# Changing a nanobody against lumazine-binding protein

The target is lumazine-binding protein from an unclassified Mesorhizobium, or possibly one domain of it.

Target sequence: MRAAFHPRASIIGNFQGAVEWLSVDAYVGEVMGAGLPPNTSPNWTVASLDITGDAATVKVEDEFGTTRFTDYLSLLKIAGEWKIVIKLYHLHH

Starting nanobody, numbered sequentially along the chain: QVQLVETGGGLVQPGGSLRLSCTASGFTSRSSGMTWYRQAPGKQRELVAVINPRYDYTNYTDSVRGRFTISRDNTKNMVYLQMNSLKPEDTAVYYCNVVYYDSWGQGTQVTVSS

Predicted complex (target, then binder):
Amino acid sequence: MRAAFHPRASIIGNFQGAVEWLSVDAYVGEVMGAGLPPNTSPNWTVASLDITGDAATVKVEDEFGTTRFTDYLSLLKIAGEWKIVIKLYHLHH
Amino acid sequence: QVQLVETGGGLVQPGGSLRLSCTASGFTSRSSGMTWYRQAPGKQRELVAVINPRYDYTNYTDSVRGRFTISRDNTKNMVYLQMNSLKPEDTAVYYCNVVYYDSWGQGTQVTVSS
């Protein structure tokens, strides 16, 4: 997970009425480090992909348990590897 | 820096209930995971419960599963541990923490005794 993010990436969204603006370290450590439901079959799809040169946007629909997110990813190709620089999410309910 | 304040401990008879509360200040992300630990005299601190609000996930150590419930009130920046059917072996100092964070509050004493 951490390897997919640029070290200075931001994870941004409204979580239950408050806007969050998380660093990669906070997201990976404090959020993902709390654990996930046991190996349920997460369902995700790429809803759209748009690439221009070394820049890209990707819209992802994901579901994990009963939790659904729409993620808007902004990526940059750096040294031959695509890195997420922004994850802008929407929590469905 | 995160400051952790645990409250709600006390003396209770076996079979009784307590609700512990935790305030984490200096850090306010609503999606951050939170934990409860406990430490009995002469023992190492052990994990009791964890909550991941982002994925609506909770987990518990086996000895408390079905008796304790972790929950979070993001509007009050509070985390709770509802402790039911208390047993003498639940006697300990209880601590809350943010996942990944390595500093501790004073804790709150729970004593289950006749």

All structures and binding outcomes here are computed, and none has been measured.

## T28I and N52L

The T28I/N52L variant is predicted to bind more tightly than the starting design. The binder's N52, in CDR2, hydrogen bonds to the backbone of target V31 and G35. Leucine gives up those bonds and rests against target G33, while binder L47 and V50 gain contacts with target P37 and L36. A nonpolar side chain may suit this stretch of small and hydrophobic residues. Binder position 28 makes no lasting contact either way, but its contribution cannot be ruled out. This variant becomes the template, the best design so far, on which further changes are made.

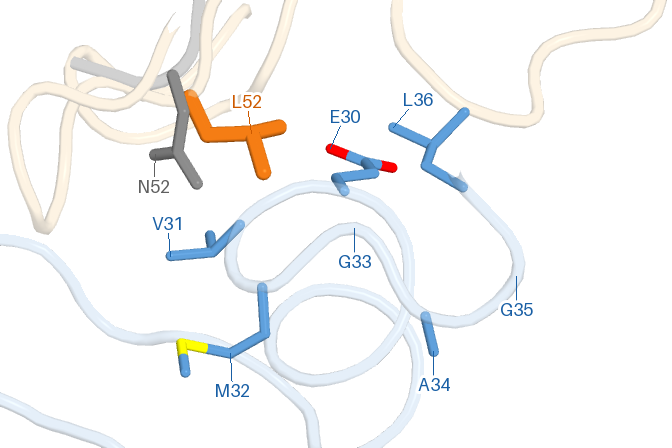
N52L beside target residues E30 to L36, with the old side chain gray, the new one orange and the target's residues blue. The close-ups each come from a single predicted structure, whose polar contacts are dashed; the description keeps to bonds found in a majority of the models.

## S31N and L52D

With S31N and L52D, the variant is predicted to perform far worse than the template, and it has no reliable pose. The binder's S31, in CDR1, lies against target F15 and V31 and hydrogen bonds to target E20 through both backbone and side chain. Asparagine may fit that spot poorly, and aspartate brings a charge to where binder L52 meets target G33. The template is kept.

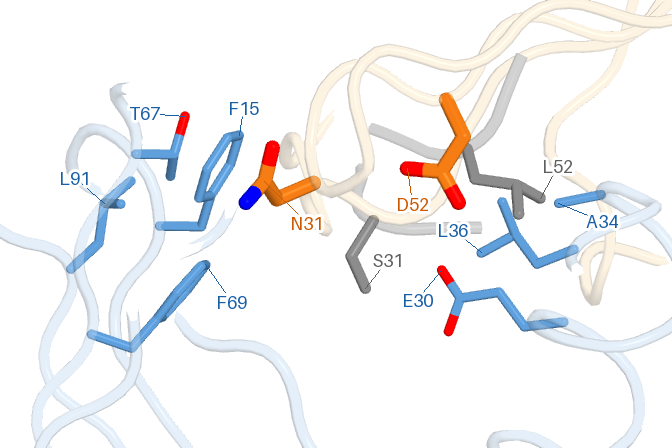
S31N and L52D, with target residues including F15, E30 and A34.

## S32Y and Y55F

Judged against the template, the S32Y/Y55F variant's predicted hold is far looser, and its placement is uncertain. The binder's S32 hydrogen bonds to target E30, and tyrosine is a much larger replacement. Binder Y55, in CDR2, sits among target M32, P42, F64, T67 and F69 and hydrogen bonds to target D62. Phenylalanine keeps the ring but lacks the hydroxyl. The two effects cannot be separated, and neither change is retained.

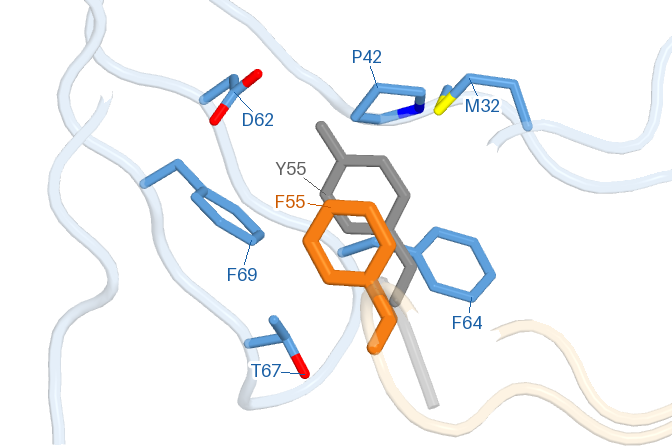
Y55F near target M32, D62, F64 and F69, with the variant laid onto the template's pose.

## S32N and L52Y

When S32N and L52Y enter the template, predicted binding declines sharply and no dependable pose emerges. Asparagine might disturb the bond from binder position 32 to target E30, while tyrosine may crowd the backbone around target G33. The template stands.

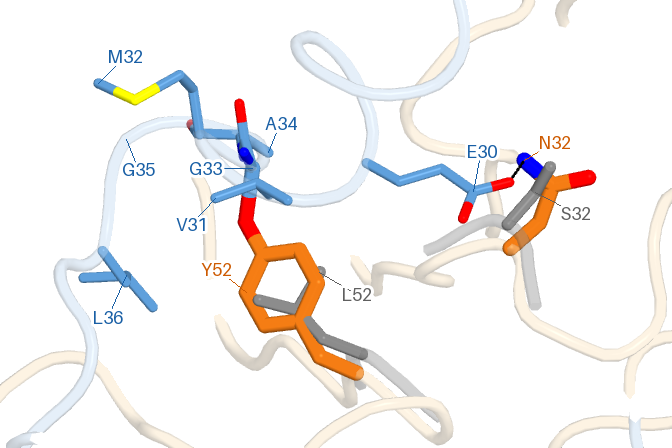
L52Y and S32N beside target residues E30 to L36.

## S32H and V99Y

S32H and V99Y render the binder less potent in the prediction. Binder H32 preserves the hydrogen bond to target E30, so this site can accommodate a ring. In CDR3, binder V99 touches target E30 and L36, and tyrosine extends that contact to target G29, G33 and A34. However, binder L47 leaves target P37, and binder Y100 loses its bond to the backbone of target G35. The larger footprint may come at the expense of neighboring contacts. Both changes are dropped.

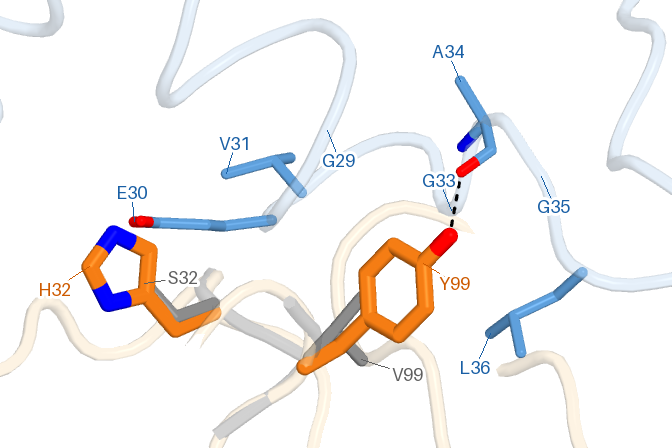
V99Y and S32H, with target residues including G29, E30, A34 and L36.

## M34R and V99D

For the binder carrying M34R and V99D, the computed association is disfavored relative to the template. Binder position 34 stays out of regular contact, and D99 only grazes target G29 and A34. Binder R54 also loses a hydrogen bond to target Y27 and a salt bridge with target D71. Those losses may outweigh small gains elsewhere, though the contacts do not show which change causes them. The template is unchanged.

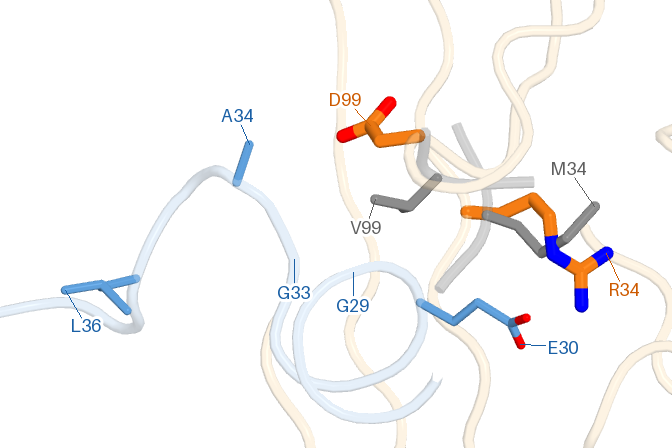
V99D and M34R, with target G29, E30, G33, A34 and L36.

## S32H and P53K

The S32H/P53K variant is predicted to bind far less tightly than the template, without a trustworthy pose. Histidine at binder position 32 allowed a bound pose alongside V99Y, so suspicion falls on P53K. The binder's P53 rests on target F15, and lysine replaces a compact ring that constrains CDR2 with a flexible, charged chain. Neither change is kept.

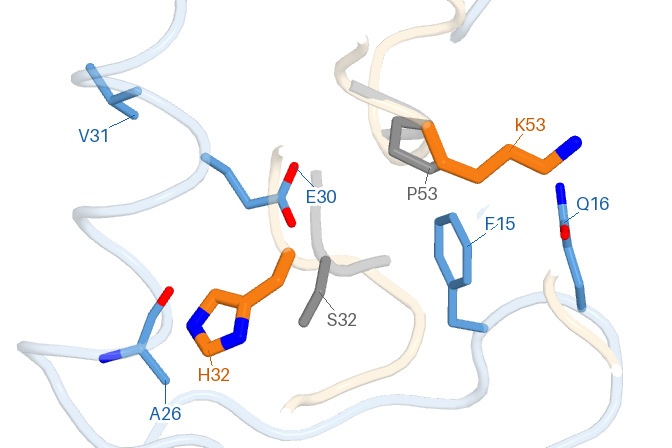
S32H and P53K, with target residues including F15, Q16 and E30.

## G33N and R54Y

Against the target, the G33N/R54Y variant is expected to perform far worse than the template, and its pose is unresolved. The binder's G33 forms a backbone-to-backbone hydrogen bond with target E30, a close approach that a side chain could alter. Binder R54 lies along target Y27, V31 and F69 and pairs with target D71. Tyrosine would remove a possible repulsion from target K87, but also that salt bridge. The template remains.

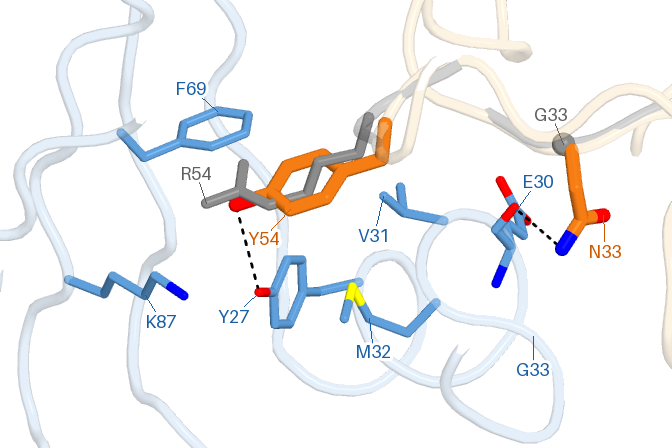
R54Y and G33N, with target residues including Y27, E30, F69 and K87.

## S29Y and S32R

The modelled hold of the S29Y/S32R variant is far looser than the template's, with no convincing pose. Binder S29 and S32 hydrogen bond to target E20 and E30, respectively. Arginine looks like a natural partner for glutamate, but it needs suitable geometry, which position 32 may not offer. The tyrosine could also be responsible. Both changes are set aside.

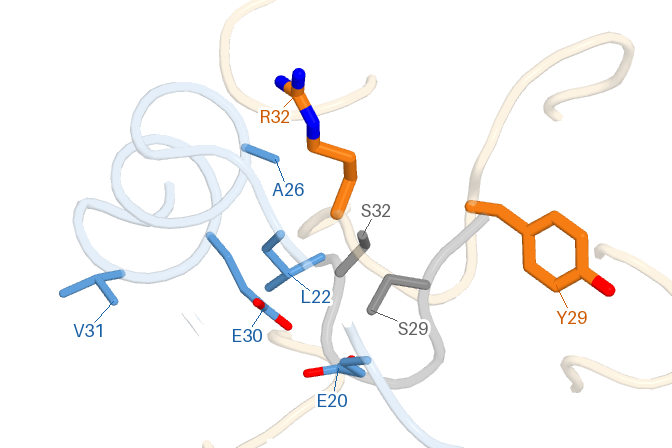
S32R and S29Y, with target E20, L22, A26, E30 and V31.

## Y55R and V99T

When Y55R and V99T are introduced, computed binding falls steeply and the binder cannot be placed reliably. Threonine resembles valine in size, whereas arginine at binder position 55 brings a charge toward target M32, F64 and F69. That mismatch is the likelier cause, though it is not tested alone. The template is kept.

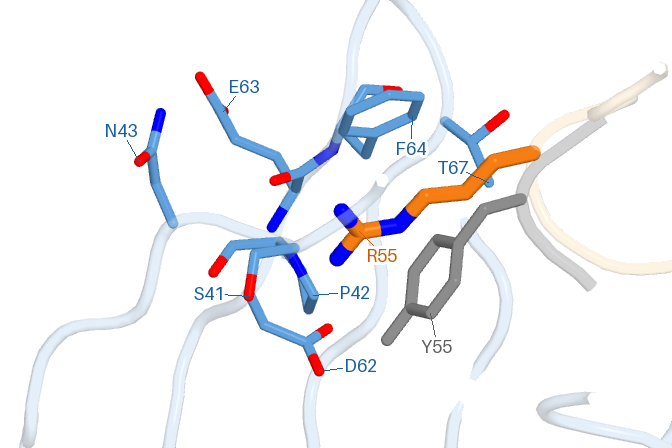
Y55R near target P42, D62, F64 and T67, with the variant laid onto the template's pose.

## G33Q and Y57A

G33Q and Y57A are predicted to make the binder far less potent, leaving its pose in doubt. Glutamine adds a long polar side chain where the binder's backbone meets target E30. Alanine removes the CDR2 ring that lies against target N39 and T40. Either could be costly, and neither goes forward.

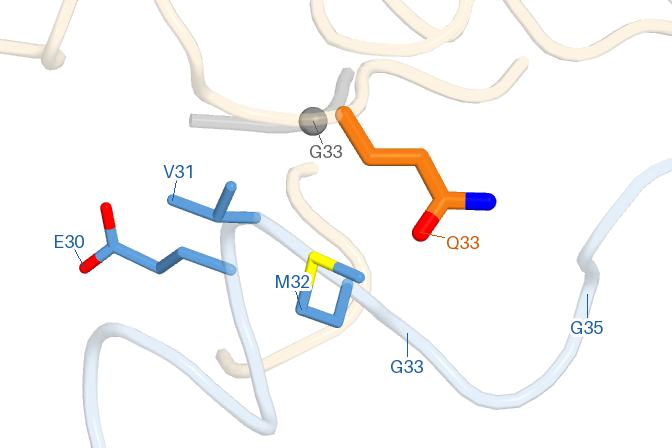
G33Q beside target E30, V31, M32, G33 and G35.

## S29V, S31A and V98F

With S29V, S31A and V98F, predicted association is strongly disfavored relative to the template, and no clear pose is found. The first two changes strip away the binder hydroxyls that face target E20, possibly leaving its carboxylate short of partners. The third adds bulk where binder V98 touches target E30. The template stands.

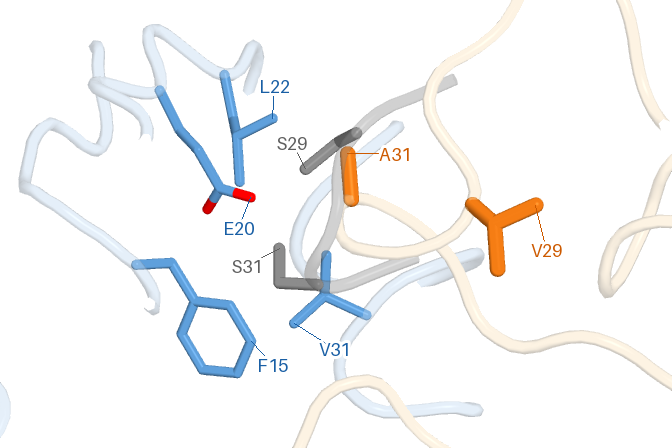
S31A and S29V near target F15, E20, L22 and V31, with the variant laid onto the template's pose.

## S29R and G33S

The S29R/G33S variant is predicted to bind more tightly than the template. Binder position 29 exchanges its hydrogen bond to target E20 for a salt bridge with target E30 and contact with target L22. Binder S33 keeps the backbone bond to target E30 and adds hydrogen bonds to the backbone of target E30 and V31. Serine may be small enough to reach these atoms without the crowding that asparagine or glutamine could cause. Some contacts disappear, including the bond from binder R54 to target Y27. The changes share the credit, and this variant becomes the template.

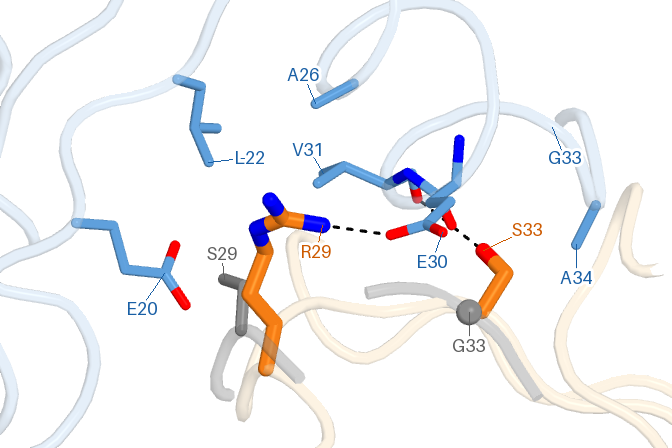
G33S and S29R, with target residues including E20, L22, E30 and V31.

## I28T, S31M and V99G

The I28T/S31M/V99G variant is expected to perform far worse than the template and lacks a credible pose. Binder position 28 has no regular target partner, and glycine removes the side chain that touches target G33 and A34. Methionine at binder position 31 is bulkier than serine and cannot reproduce its side-chain bond to target E20, a plausible source of the loss. The template is retained.

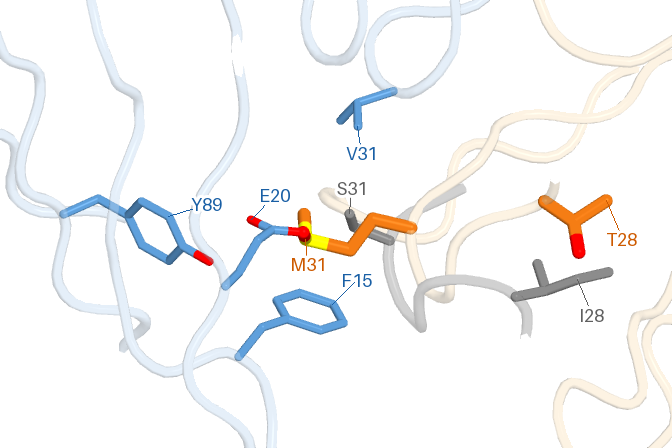
S31M and I28T, with target F15, E20, V31 and Y89.

## Y55L, V99E and D102G

Judged against the template, the Y55L/V99E/D102G variant's predicted hold is firmer. Binder L55 keeps contact with target M32 and F64 and the backbone bond to target T67, but loses the bond to target D62 and the reach to target P42 and F69. Neither the ring nor its hydroxyl is therefore essential in this combination. Binder E99 and G102 make no lasting target contact, while binder R29 now lies against target E30 and binder L47 against target G35. The contacts do not clearly explain the gain. All three changes pass into the new template.

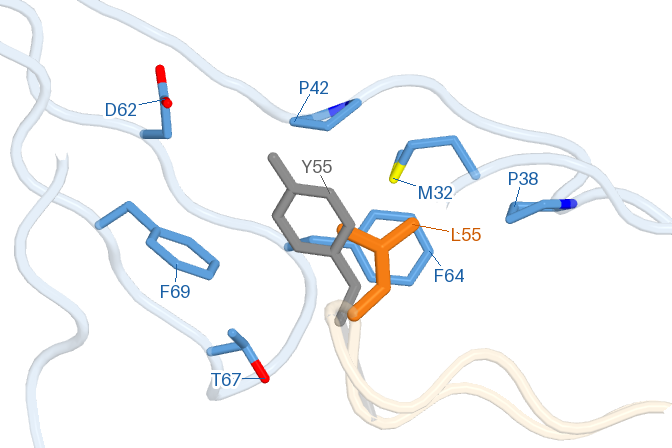
Y55L, with target residues including M32, D62, F64 and T67.

## S33Y, R54F and L55W

When S33Y, R54F and L55W are introduced, predicted binding drops sharply and the pose becomes unreliable. Large rings replace the binder's serine against the target backbone, its arginine along target F15, Y27, V31, M32 and F69, and the neighboring leucine. The surface is largely hydrophobic, but these rigid shapes may not fit it. None of the changes is kept.

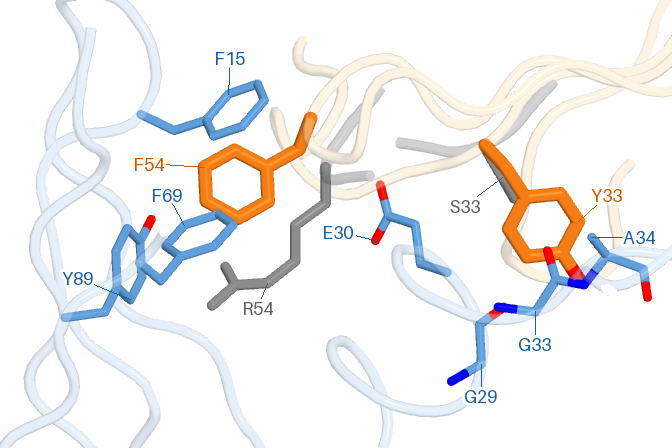
R54F and S33Y near target F15, E30, F69 and Y89, with the variant laid onto the template's pose.

## S31N, L52I and Y100L

S31N, L52I and Y100L render the binder far less potent in the model, and its pose shifts. Binder N31 still touches target F15 but loses the hydrogen bonds to target E20. Binder position 52 moves from target A34 to V31 and G33. Binder L100 reaches target D25 and G29, but no longer A26 and E30 as tyrosine does. Every variant that replaces binder S31 fares far worse, which suggests that it anchors CDR1, although it is never changed alone. The template remains.

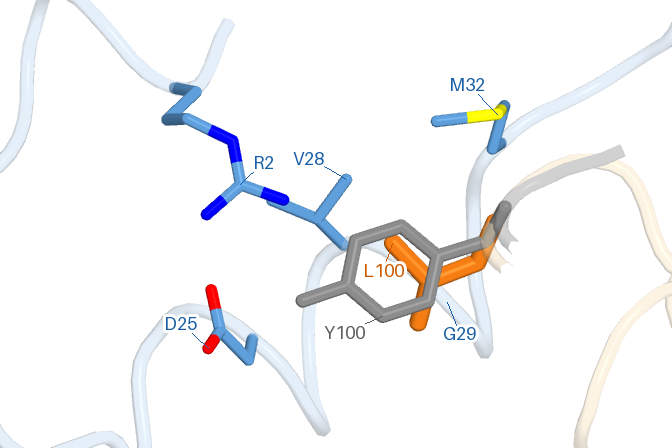
Y100L near target D25, V28, G29 and M32, with the old binder laid onto the new pose.

## S33I and L55M

For the binder carrying S33I and L55M, predicted association is disfavored relative to the template. Binder I33 retains the backbone bond to target E30, so some bulk is tolerated, but it lacks serine's hydrogen-bonding hydroxyl. Binder M55 still meets target M32 and F64 but loses the backbone bond to target T67. Binder L47 and V50 also leave target L36. These losses plausibly explain the decline, and both changes are dropped.

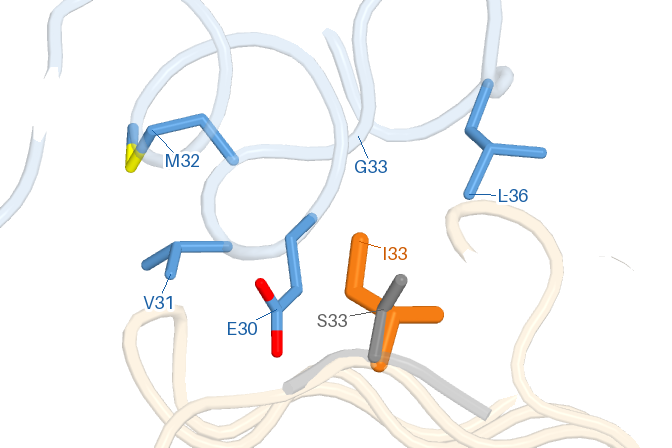
S33I beside target E30, V31, M32, G33 and L36.

## R30M and P53I

The R30M/P53I variant is predicted to bind less tightly than the template. Both new binder side chains still touch target F15, but M30 loses arginine's contact with target A18 and its hydrogen bond to the backbone of target Q16. Binder Y57 also loses its bonds to the backbone of target L36 and P37, perhaps because replacing proline reshapes CDR2. The template is kept.

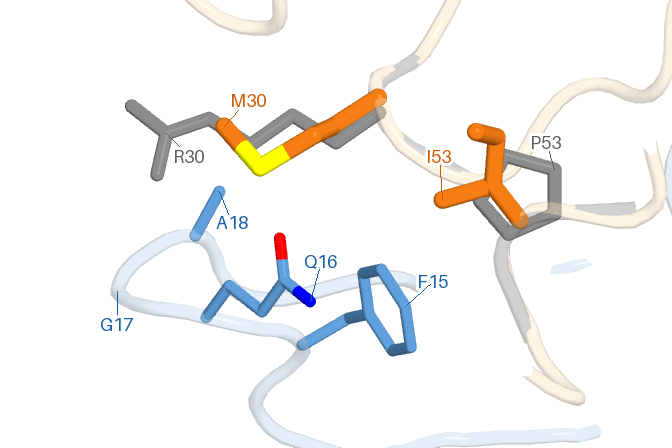
R30M and P53I beside target F15, Q16, G17 and A18.

## What this target wants from a binder

The best design overall carries T28I, S29R, G33S, N52L, Y55L, V99E and D102G. It is predicted to bind far better than the starting nanobody, with a confidently modelled interface.

Final sequence: QVQLVETGGGLVQPGGSLRLSCTASGFIRRSSSMTWYRQAPGKQRELVAVILPRLDYTNYTDSVRGRFTISRDNTKNMVYLQMNSLKPEDTAVYYCNVEYYGSWGQGTQVTVSS

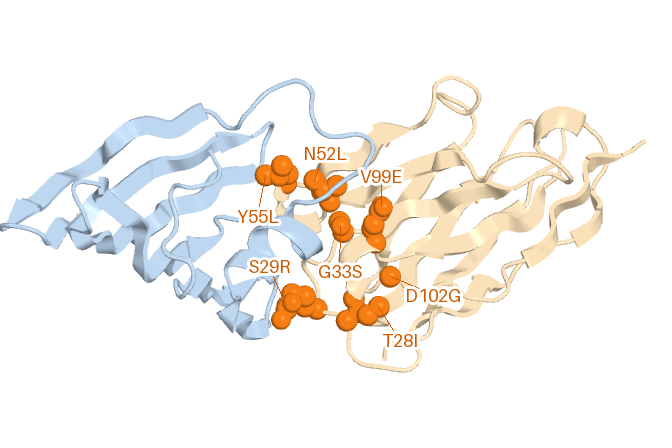
The final complex, with the target pale blue, the binder pale orange and the side chains that differ from the start as orange spheres.

The predictions favor a CDR1 that supplies polar partners to target E20 and E30. On the binder, that means arginine at 29 for the salt bridge and serines at 31, 32 and 33 for close hydrogen bonds. Binder R30 and P53 rest against target F15, and R30 also bonds to the backbone of target Q16.

In CDR2, the favored side chains are leucine at 52 against target A34, the long arginine at 54 across target F15, Y27, V31, M32 and F69, and leucine at 55 against target M32 and F64. Binder Y57, supported by L47, V50 and N59, covers the target loop around L36 and P37. In CDR3, binder Y100 lies along the target helix from D25 to E30, and Y101 hydrogen bonds to target E30. Binder positions 28, 99 and 102 make no lasting contact in this design.

The predictions argue against replacing binder S31, enlarging the serines at 32 and 33, putting a charge at 52, 53 or 55, or putting an aromatic ring at 52 or 54. Every variant combines changes, so these preferences for individual positions remain inferences.